The target is ATP synthase subunit delta from Alphaproteobacteria: MVQNSQQINRSVVRYSNALYGISVEKDIQKRIYEESKELLSIFSKNNNFNTIFKSQLLNKKKQISVVSNLFSEKKEKKIQVSKDLLGLIMLLAKNSRLNILEGVLKRYLELHVSDNKEIEVKVSSVVKINDSLENNLKKILSNNGKLKVKIINLIDKDLLGGLIIQIGSNLIDTSIRTKLNTVKNAMKGAN

The starting design is a 64-residue minibinder: SLRELYDSMSKKEKRRFFRSLFAFNVEKFSNGVDESELTDEEKEAFEFFDETVDEDFDDDDDDD

Here is the predicted structure of the unmutated complex.
């Protein structure tokens, strides 16, 4: 079954909220966080895995087969995951939703960072941003010191100028949007 | 029926119920349980979980 983008977004939200909820109940939120980071790293380094998990064309039987072949609780030349993550991945496969796995893990990371009052901000620029700009971004985005901000500067030489700012997996509220516009306007003057 | 019970729940109750179904399914399938091994009640819960996952439900009311 092919899902539209609104259905995919709702599914990602529902699955990630539930995963985070049980991780808190079991007091394993940090373990799941670290495992999710490792899985996402593997996906980013291997385009074949990313293509397989993003396809909506795999039937249920094939998805279950892929999961059984790739993942294990044990180190058996497979990707090692805890029982809780293995159960999630198999549940997705059994419901023909393996394509949302990456999104669920990314949103879980956001929920974990938010709950610990820390956010990651990806900044794409033509050249490395200086410490002054980085510190100003941290101050503007910290919401009066309520959030710890980690800046990840990505260099993109194909940019015509300016800055592309991404906060988490697309989370932007109105107050953050206003602060971002202030920074973007200052960058136009600095170019 | 599960549908009638679910539709009568508040948003908060629906979130807790969905999470309970999620936890149940995760535990079952982490142990390698095949769908043919589920009781009728367990299979109903598994199928209902997927029916509700992408319904038009306002998750913006979730509290951290």
């Amino acid at each position: 079954m092919v899902q539209n983008s609104q259905q995919i977004n709702r599914s990602v939200v529902r699955y990630s909220n539930a995963l985070y909820g049980i991780s808190v109940e079991k007091d394993i939120q940090k373990r799941i966080y670290e495992e999710s980071k490792e899985l996402l790293s593997i996906f980013s380094k291997n385009n074949n895995f990313n293509t397989i998990f993003k396809s909506q064309l795999l039937n249920k039987k094939k998805q279950i087969s892929v999961v059984s072949n790739l993942f294990s609780e044990k180190k058996e030349k497979k990707i090692q995951v805890s029982k809780d993550l293995l159960g999630l991945i198999m549940l997705l496969a059994k419901n023909s939703r393996l394509n949302i796995l990456e999104g669920v893990l990314k949103r879980y990371l956001e929920l974990h960072v938010s709950d610990n009052k820390e956010i990651e901000v990806k900044v794409s620029s033509v050249v490395k941003i200086n410490d002054s700009l980085e510190n100003n971004l941290k101050k503007i985005l910290s919401n009066n010191g309520k959030l710890k901000v980690k800046i990840i500067n990505l260099i993109d030489k194909d940019l015509l100028g300016g800055l592309i700012i991404q906060i988490g997996s697309n989370l932007i509220d109105t107050s953050i949007r206003t602060k971002l516009n202030t920074v973007k306007n200052a960058m136009k003057g600095a170019n | 029926s599960l549908r009638e019970l679910y539709d009568s729940m508040s948003k908060k109750e629906k979130r807790r119920f969905f999470r309970s179904l999620f936890a149940f399914n995760v535990e079952k399938f982490s142990n390698g349980v095949d769908e043919s091994e589920l009781t009728d009640e367990e299979k109903e819960a598994f199928e209902f979980f997927d029916e509700t996952v992408d319904e038009d439900f306002d998750d913006d009311d979730d509290d951290d």

The site lies on the target's helices, where a nonpolar patch (Tyr15, Ala18, Leu19, Ile22, Leu88, Leu91) is bordered by basic residues, including Arg10, Arg14, Lys60, Lys83, Lys94 and Arg97. The binder meets it mainly with its second and third helices and an acidic tail. Nothing here is measured: all structures and outcomes are computed predictions.

## Mutant 1: position 46

The first edit is phenylalanine 46 to lysine, in the binder's third helix, where the ring rests against the target's Leu91, Lys94 and Asn95. The mutant's affinity is estimated to be far lower than that of the running best, the starting design. No reliable bound arrangement emerges, probably because a positive charge replaces nonpolar packing beside a target lysine.

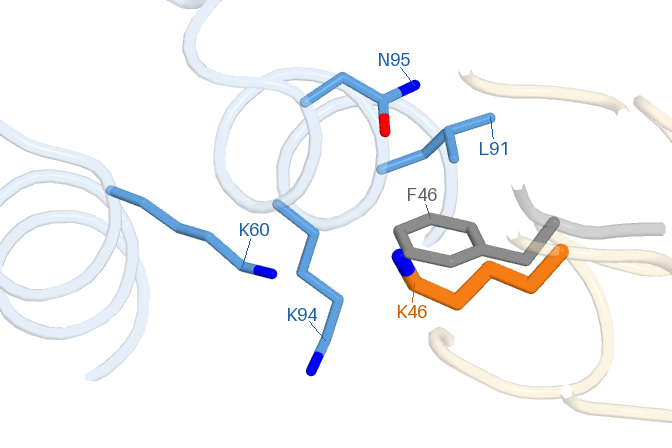
Phenylalanine 46 to lysine near the target's Leu91, Lys94 and Asn95, with the old side chain gray, the new one orange and target residues blue. These views use one predicted model apiece and draw its polar contacts as dashes; the discussion ignores those that don't recur across predictions.

## Mutant 2: position 6

Tyrosine 6 to glutamine changes a first-helix residue that hydrogen bonds to the target's Arg14. With this edit, binding would probably be compromised. Gln6 makes no lasting target contact, while the backbones of binder Val53 and Glu55 gain bonds to Arg14. Losing the tyrosine's bond may contribute, but with these gains the contacts give no clear explanation.

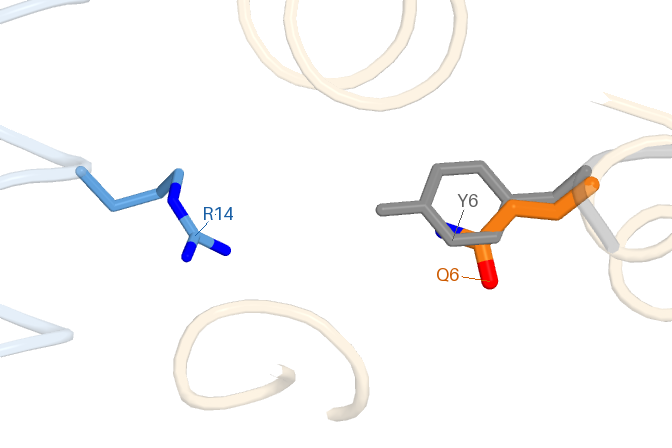
Tyrosine 6 to glutamine, with the target's Arg14.

## Mutant 3: positions 22 and 31

Phenylalanine 22 to methionine comes with asparagine 31 to isoleucine, both in the second helix. Phe22 spans the target's nonpolar patch, and Asn31 hydrogen bonds to its Lys83. As modeled, the pair appears to impair binding severely. Met22 no longer reaches Leu88 or Leu91, and Ile31 only grazes Lys83. A slimmer side chain may underfill the patch, though neither edit is tested alone.

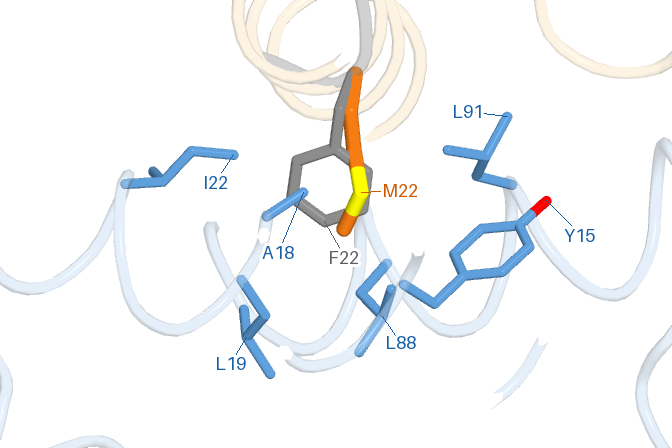
Phenylalanine 22 to methionine among the target's Tyr15, Ala18, Leu19, Ile22, Leu88 and Leu91.

## Mutant 4: positions 55 and 64

The tail takes glutamate 55 to serine and aspartate 64 to glutamate. Glu55's backbone bonds to the target's Arg10, while Asp64 has no steady partner. Estimated affinity is close to that of the running best. Ser55's backbone bonds to Arg14 instead, binder Asp59 forms a salt bridge with that arginine, and binder Tyr6 loses its bond there. The tail seems able to trade contacts.

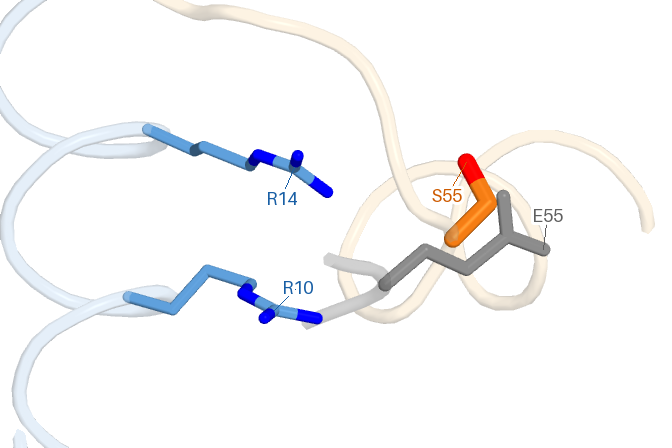
Glutamate 55 to serine, with the target's Arg10 and Arg14.

## Mutant 5: positions 26, 49 and 54

This mutant combines valine 26 to tyrosine, phenylalanine 49 to tyrosine and aspartate 54 to glutamate. On the target, Val26 touches Asp84 and Gly87, Phe49 touches Tyr15 and Leu91, and Asp54 engages Gln7, Arg10 and Arg97. Binding would probably be badly compromised. The complex cannot be modeled with confidence. Crowding at Gly87 or a buried hydroxyl near Leu91 could be responsible, but the effects cannot be separated.

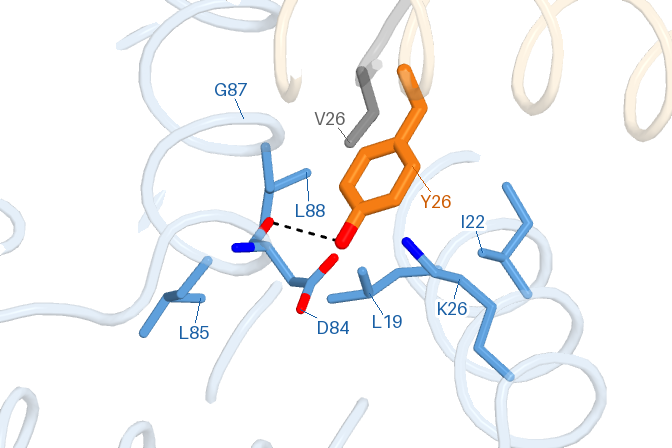
Valine 26 to tyrosine near the target's Asp84, Gly87 and Leu88.

## Mutant 6: position 25

Asparagine 25 to leucine replaces a polar second-helix side chain lying against the target's Leu91. The edit appears to enhance binding in the model, and this mutant becomes the running best. Leu25 touches the same residue, so the likely gain is chemical fit: leucine covers a nonpolar surface without burying an amide, and it also favors a helix.

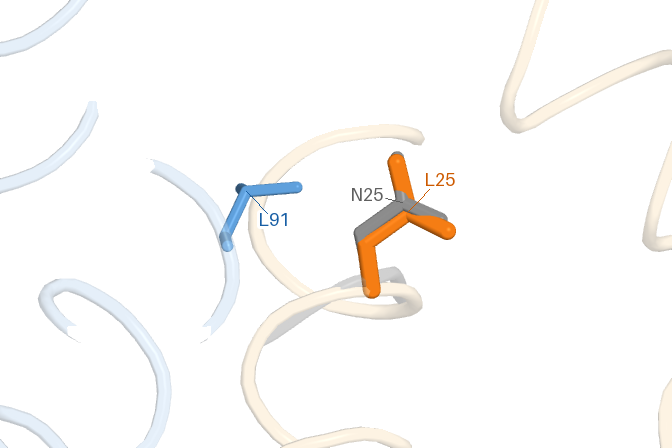
Asparagine 25 to leucine beside the target's Leu91.

## Mutant 7: position 35

Glutamate 35 to tyrosine alters a loop residue that forms a salt bridge with the target's Lys60. Affinity is estimated to fall below that of the running best. Tyr35 merely brushes Lys94, which probably does not repay the lost charge pair.

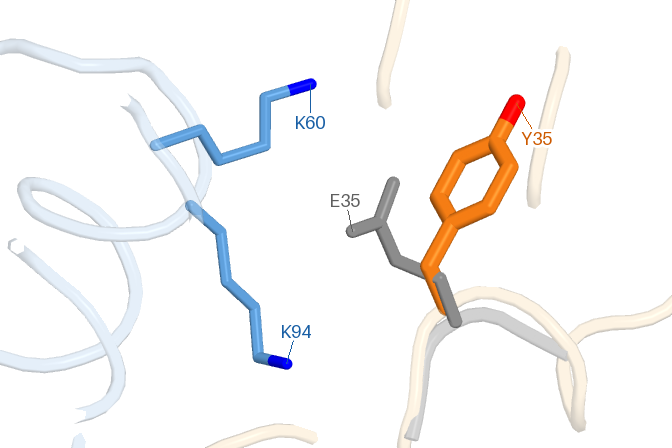
Glutamate 35 to tyrosine, with the target's Lys60 and Lys94.

## Mutant 8: position 54

Aspartate 54 to serine shortens a tail residue that touches the target's Gln7, bonds through its backbone to Arg10 and pairs with Arg97. Binding would probably be little changed. Ser54 loses only the salt bridge, and its neighbors gain contacts with Arg10 and Arg14. These may compensate, as may binder Asp50, which still pairs with Arg97.

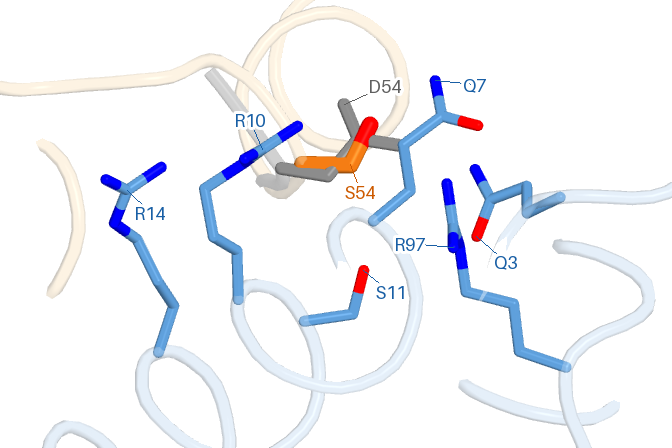
Aspartate 54 to serine near the target's Gln7, Arg10, Arg14 and Arg97.

## Mutant 9: positions 30 and 52

Serine 30 to glycine is paired with threonine 52 to valine. Ser30, in the second helix, rests on the target's Lys83, and Thr52, in the third, bonds to Arg14 through its backbone. Together they appear to enhance modeled binding, and both are carried forward.

Gly30 lightly touches Lys83, Leu86 and Gly87, and Val52 keeps the backbone bond. Binder Glu35 gains a salt bridge to Lys94, while binder Arg19 leaves Ile22. Glycine may let the helix settle differently, but neither edit can claim the credit.

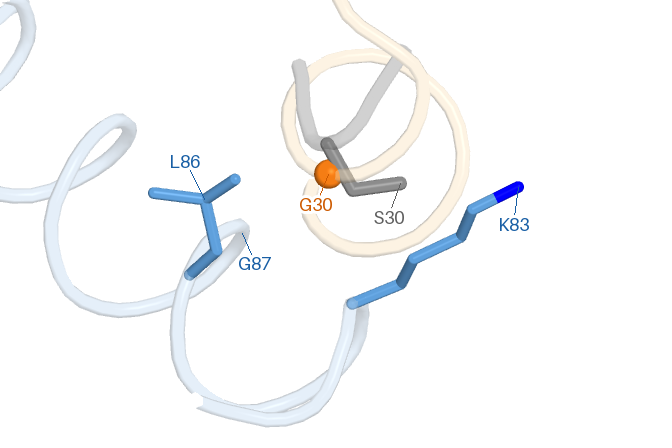
Serine 30 to glycine, with the target's Lys83, Leu86 and Gly87.

## Mutant 10: position 57

Phenylalanine 57 to tyrosine adds a hydroxyl to a tail ring lying on the target's Arg14. Affinity is estimated to stay near that of the running best. Tyr57 holds no steady contact, suggesting that this packing contributes little.

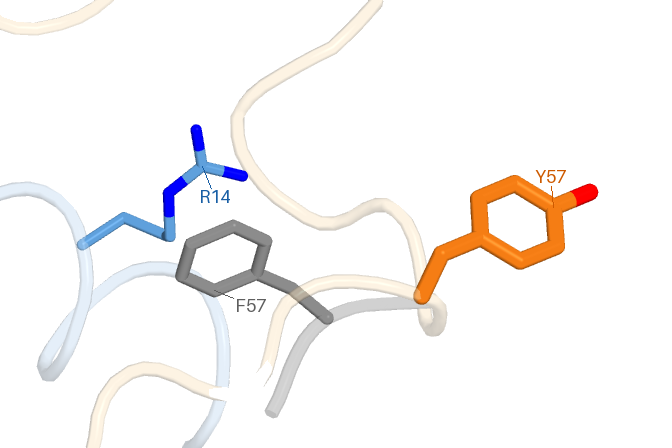
Phenylalanine 57 to tyrosine, with the target's Arg14.

## Mutant 11: position 31

Asparagine 31 to serine shortens the side chain bonded to the target's Lys83. Binding would probably be almost untouched. Ser31 scarcely reaches the lysine, so that bond looks dispensable, which points toward position 22 as the trouble in mutant 3.

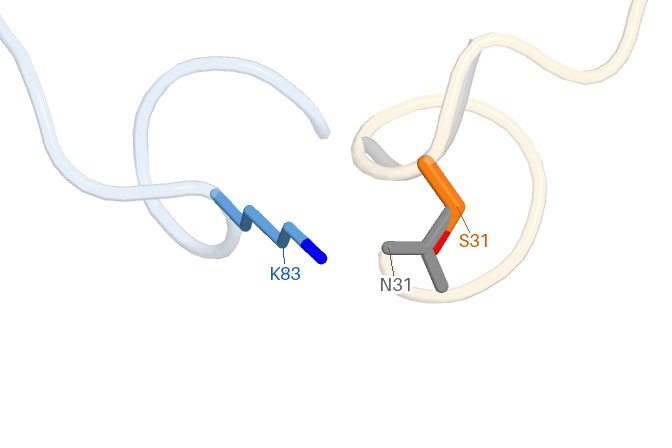
Asparagine 31 to serine beside the target's Lys83.

## Mutant 12: positions 4, 6 and 47

The edits are glutamate 4 to alanine, tyrosine 6 to tryptophan and glutamate 47 to tyrosine. Neither glutamate holds a target contact, and Tyr6 by now only skims the target's Arg14. The trio appears to enhance binding in the model, giving a new running best.

None of the new side chains steadily touches the target. Binder Asp58 gains salt bridges to Arg10 and Arg14, while the Glu35 bridge to Lys94, the Val52 bond to Arg14 and Phe18's contact with Ala18 disappear. The effect is probably indirect, perhaps through the binder's own fold, and cannot be assigned to one edit.

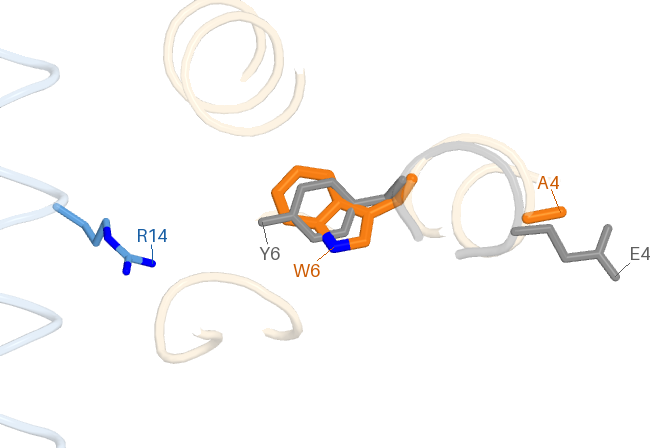
Tyrosine 6 to tryptophan and glutamate 4 to alanine, with the target's Arg14.

## Mutant 13: positions 23 and 54

Alanine 23 to serine accompanies aspartate 54 to glutamate. Ala23 grazes the target's Ile22, and Asp54 now engages Gln7, Arg10, Ser11 and Arg97. Estimated affinity roughly matches that of the running best. Ser23 makes the same light contact, and Glu54 gives up only Gln7, so both positions seem to have room to spare.

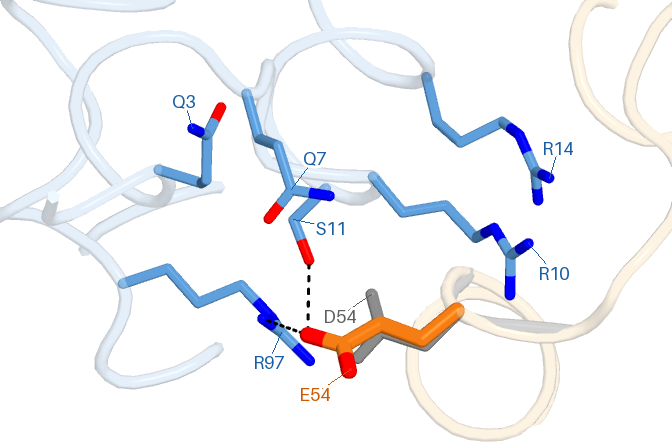
Aspartate 54 to glutamate near the target's Gln7, Arg10, Ser11 and Arg97.

## Mutant 14: position 50

Aspartate 50 to glutamate lengthens a third-helix residue that touches the target's Asn95 and pairs with Arg97. Binding would probably be severely compromised. Glu50 still meets Asn95 but loses the salt bridge, and binder Asp58 loses its bridge to Arg10. The charge is unchanged, so the extra carbon likely puts it in the wrong place.

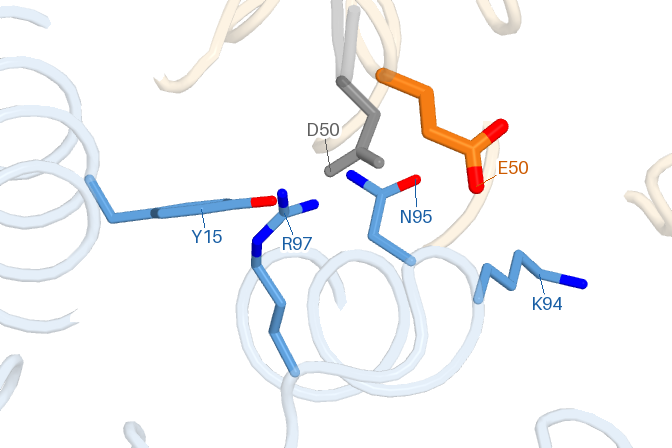
Aspartate 50 to glutamate near the target's Asn95 and Arg97.

## Mutant 15: positions 22, 50 and 55

Here phenylalanine 22 to tyrosine joins aspartate 50 to glutamate and glutamate 55 to leucine. Phe22 covers the target's nonpolar patch, Asp50 pairs with Arg97, and Glu55's backbone now bonds to Arg14. The combination appears to impair modeled binding greatly. No dependable complex is obtained. Glu50 is already costly alone, so any added penalty from burying Tyr22's hydroxyl remains uncertain.

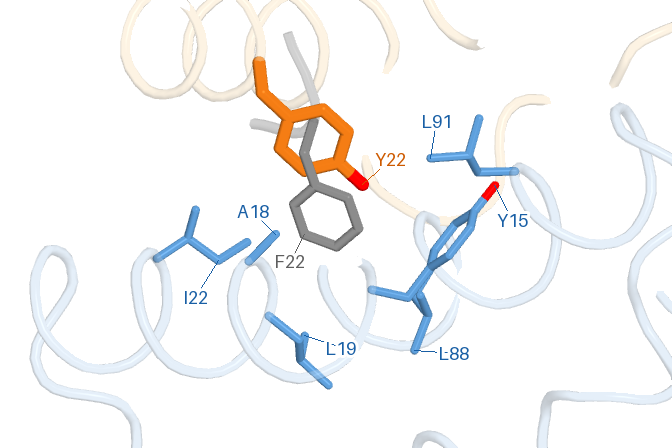
Phenylalanine 22 to tyrosine, laid onto the earlier design's pose, near the target's Tyr15, Leu19, Ile22 and Leu91.

## Mutant 16: positions 49 and 55

Phenylalanine 49 to lysine comes with glutamate 55 to serine. Phe49 sits against the target's Tyr15 and Leu91, and Glu55's backbone bonds to Arg14. Affinity is estimated to be far below that of the running best. The binder's placement becomes uncertain. Since Ser55 is tolerated in mutant 4, the likelier cause is a charge on the nonpolar patch.

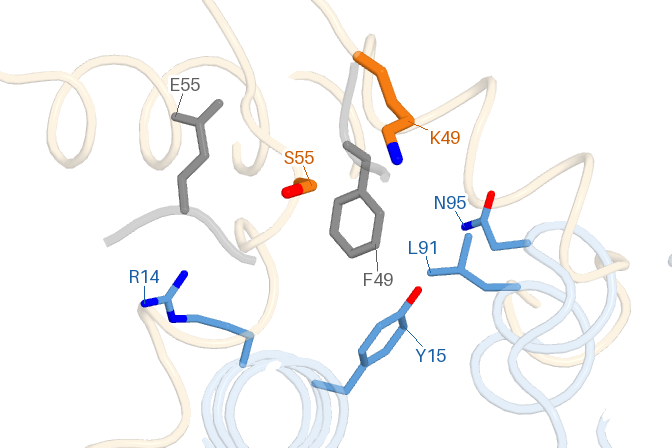
Phenylalanine 49 to lysine and glutamate 55 to serine, laid onto the earlier design's pose, with the target's Arg14, Tyr15 and Leu91.

## The resulting design

The overall best is mutant 12: SLRALWDSMSKKEKRRFFRSLFAFLVEKFGNGVDESELTDEEKEAFYFFDEVVDEDFDDDDDDD

It carries Ala4, Trp6, Leu25, Gly30, Tyr47 and Val52. It is predicted to bind far better than the starting design, with a confidently modeled interface.

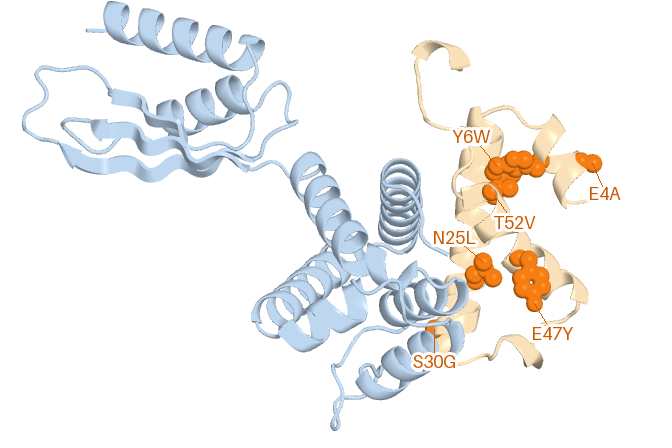
The final complex, with the target pale blue, the binder pale orange and side chains that differ from the start as orange spheres.

## What this target wants

The predictions favor a nonpolar cluster around the target's Leu91: phenylalanine at binder positions 22, 46 and 49, and leucine at 25. Binder Phe29 also packs there but is untested, and a small side chain probably suits position 26, opposite the target's Gly87. Around the basic rim, they favor acids that reach their partners, particularly binder Asp50 for Arg97 and Glu35 for Lys60. Binder positions 31, 54, 55 and 57 tolerate the modest changes tried.

The predictions argue against putting lysine in the cluster, lengthening Asp50 or exchanging Glu35 for an aromatic ring. Less certainly, since the evidence comes from combined edits, they discourage slimming Phe22, enlarging Val26 or adding hydroxyls to the central rings.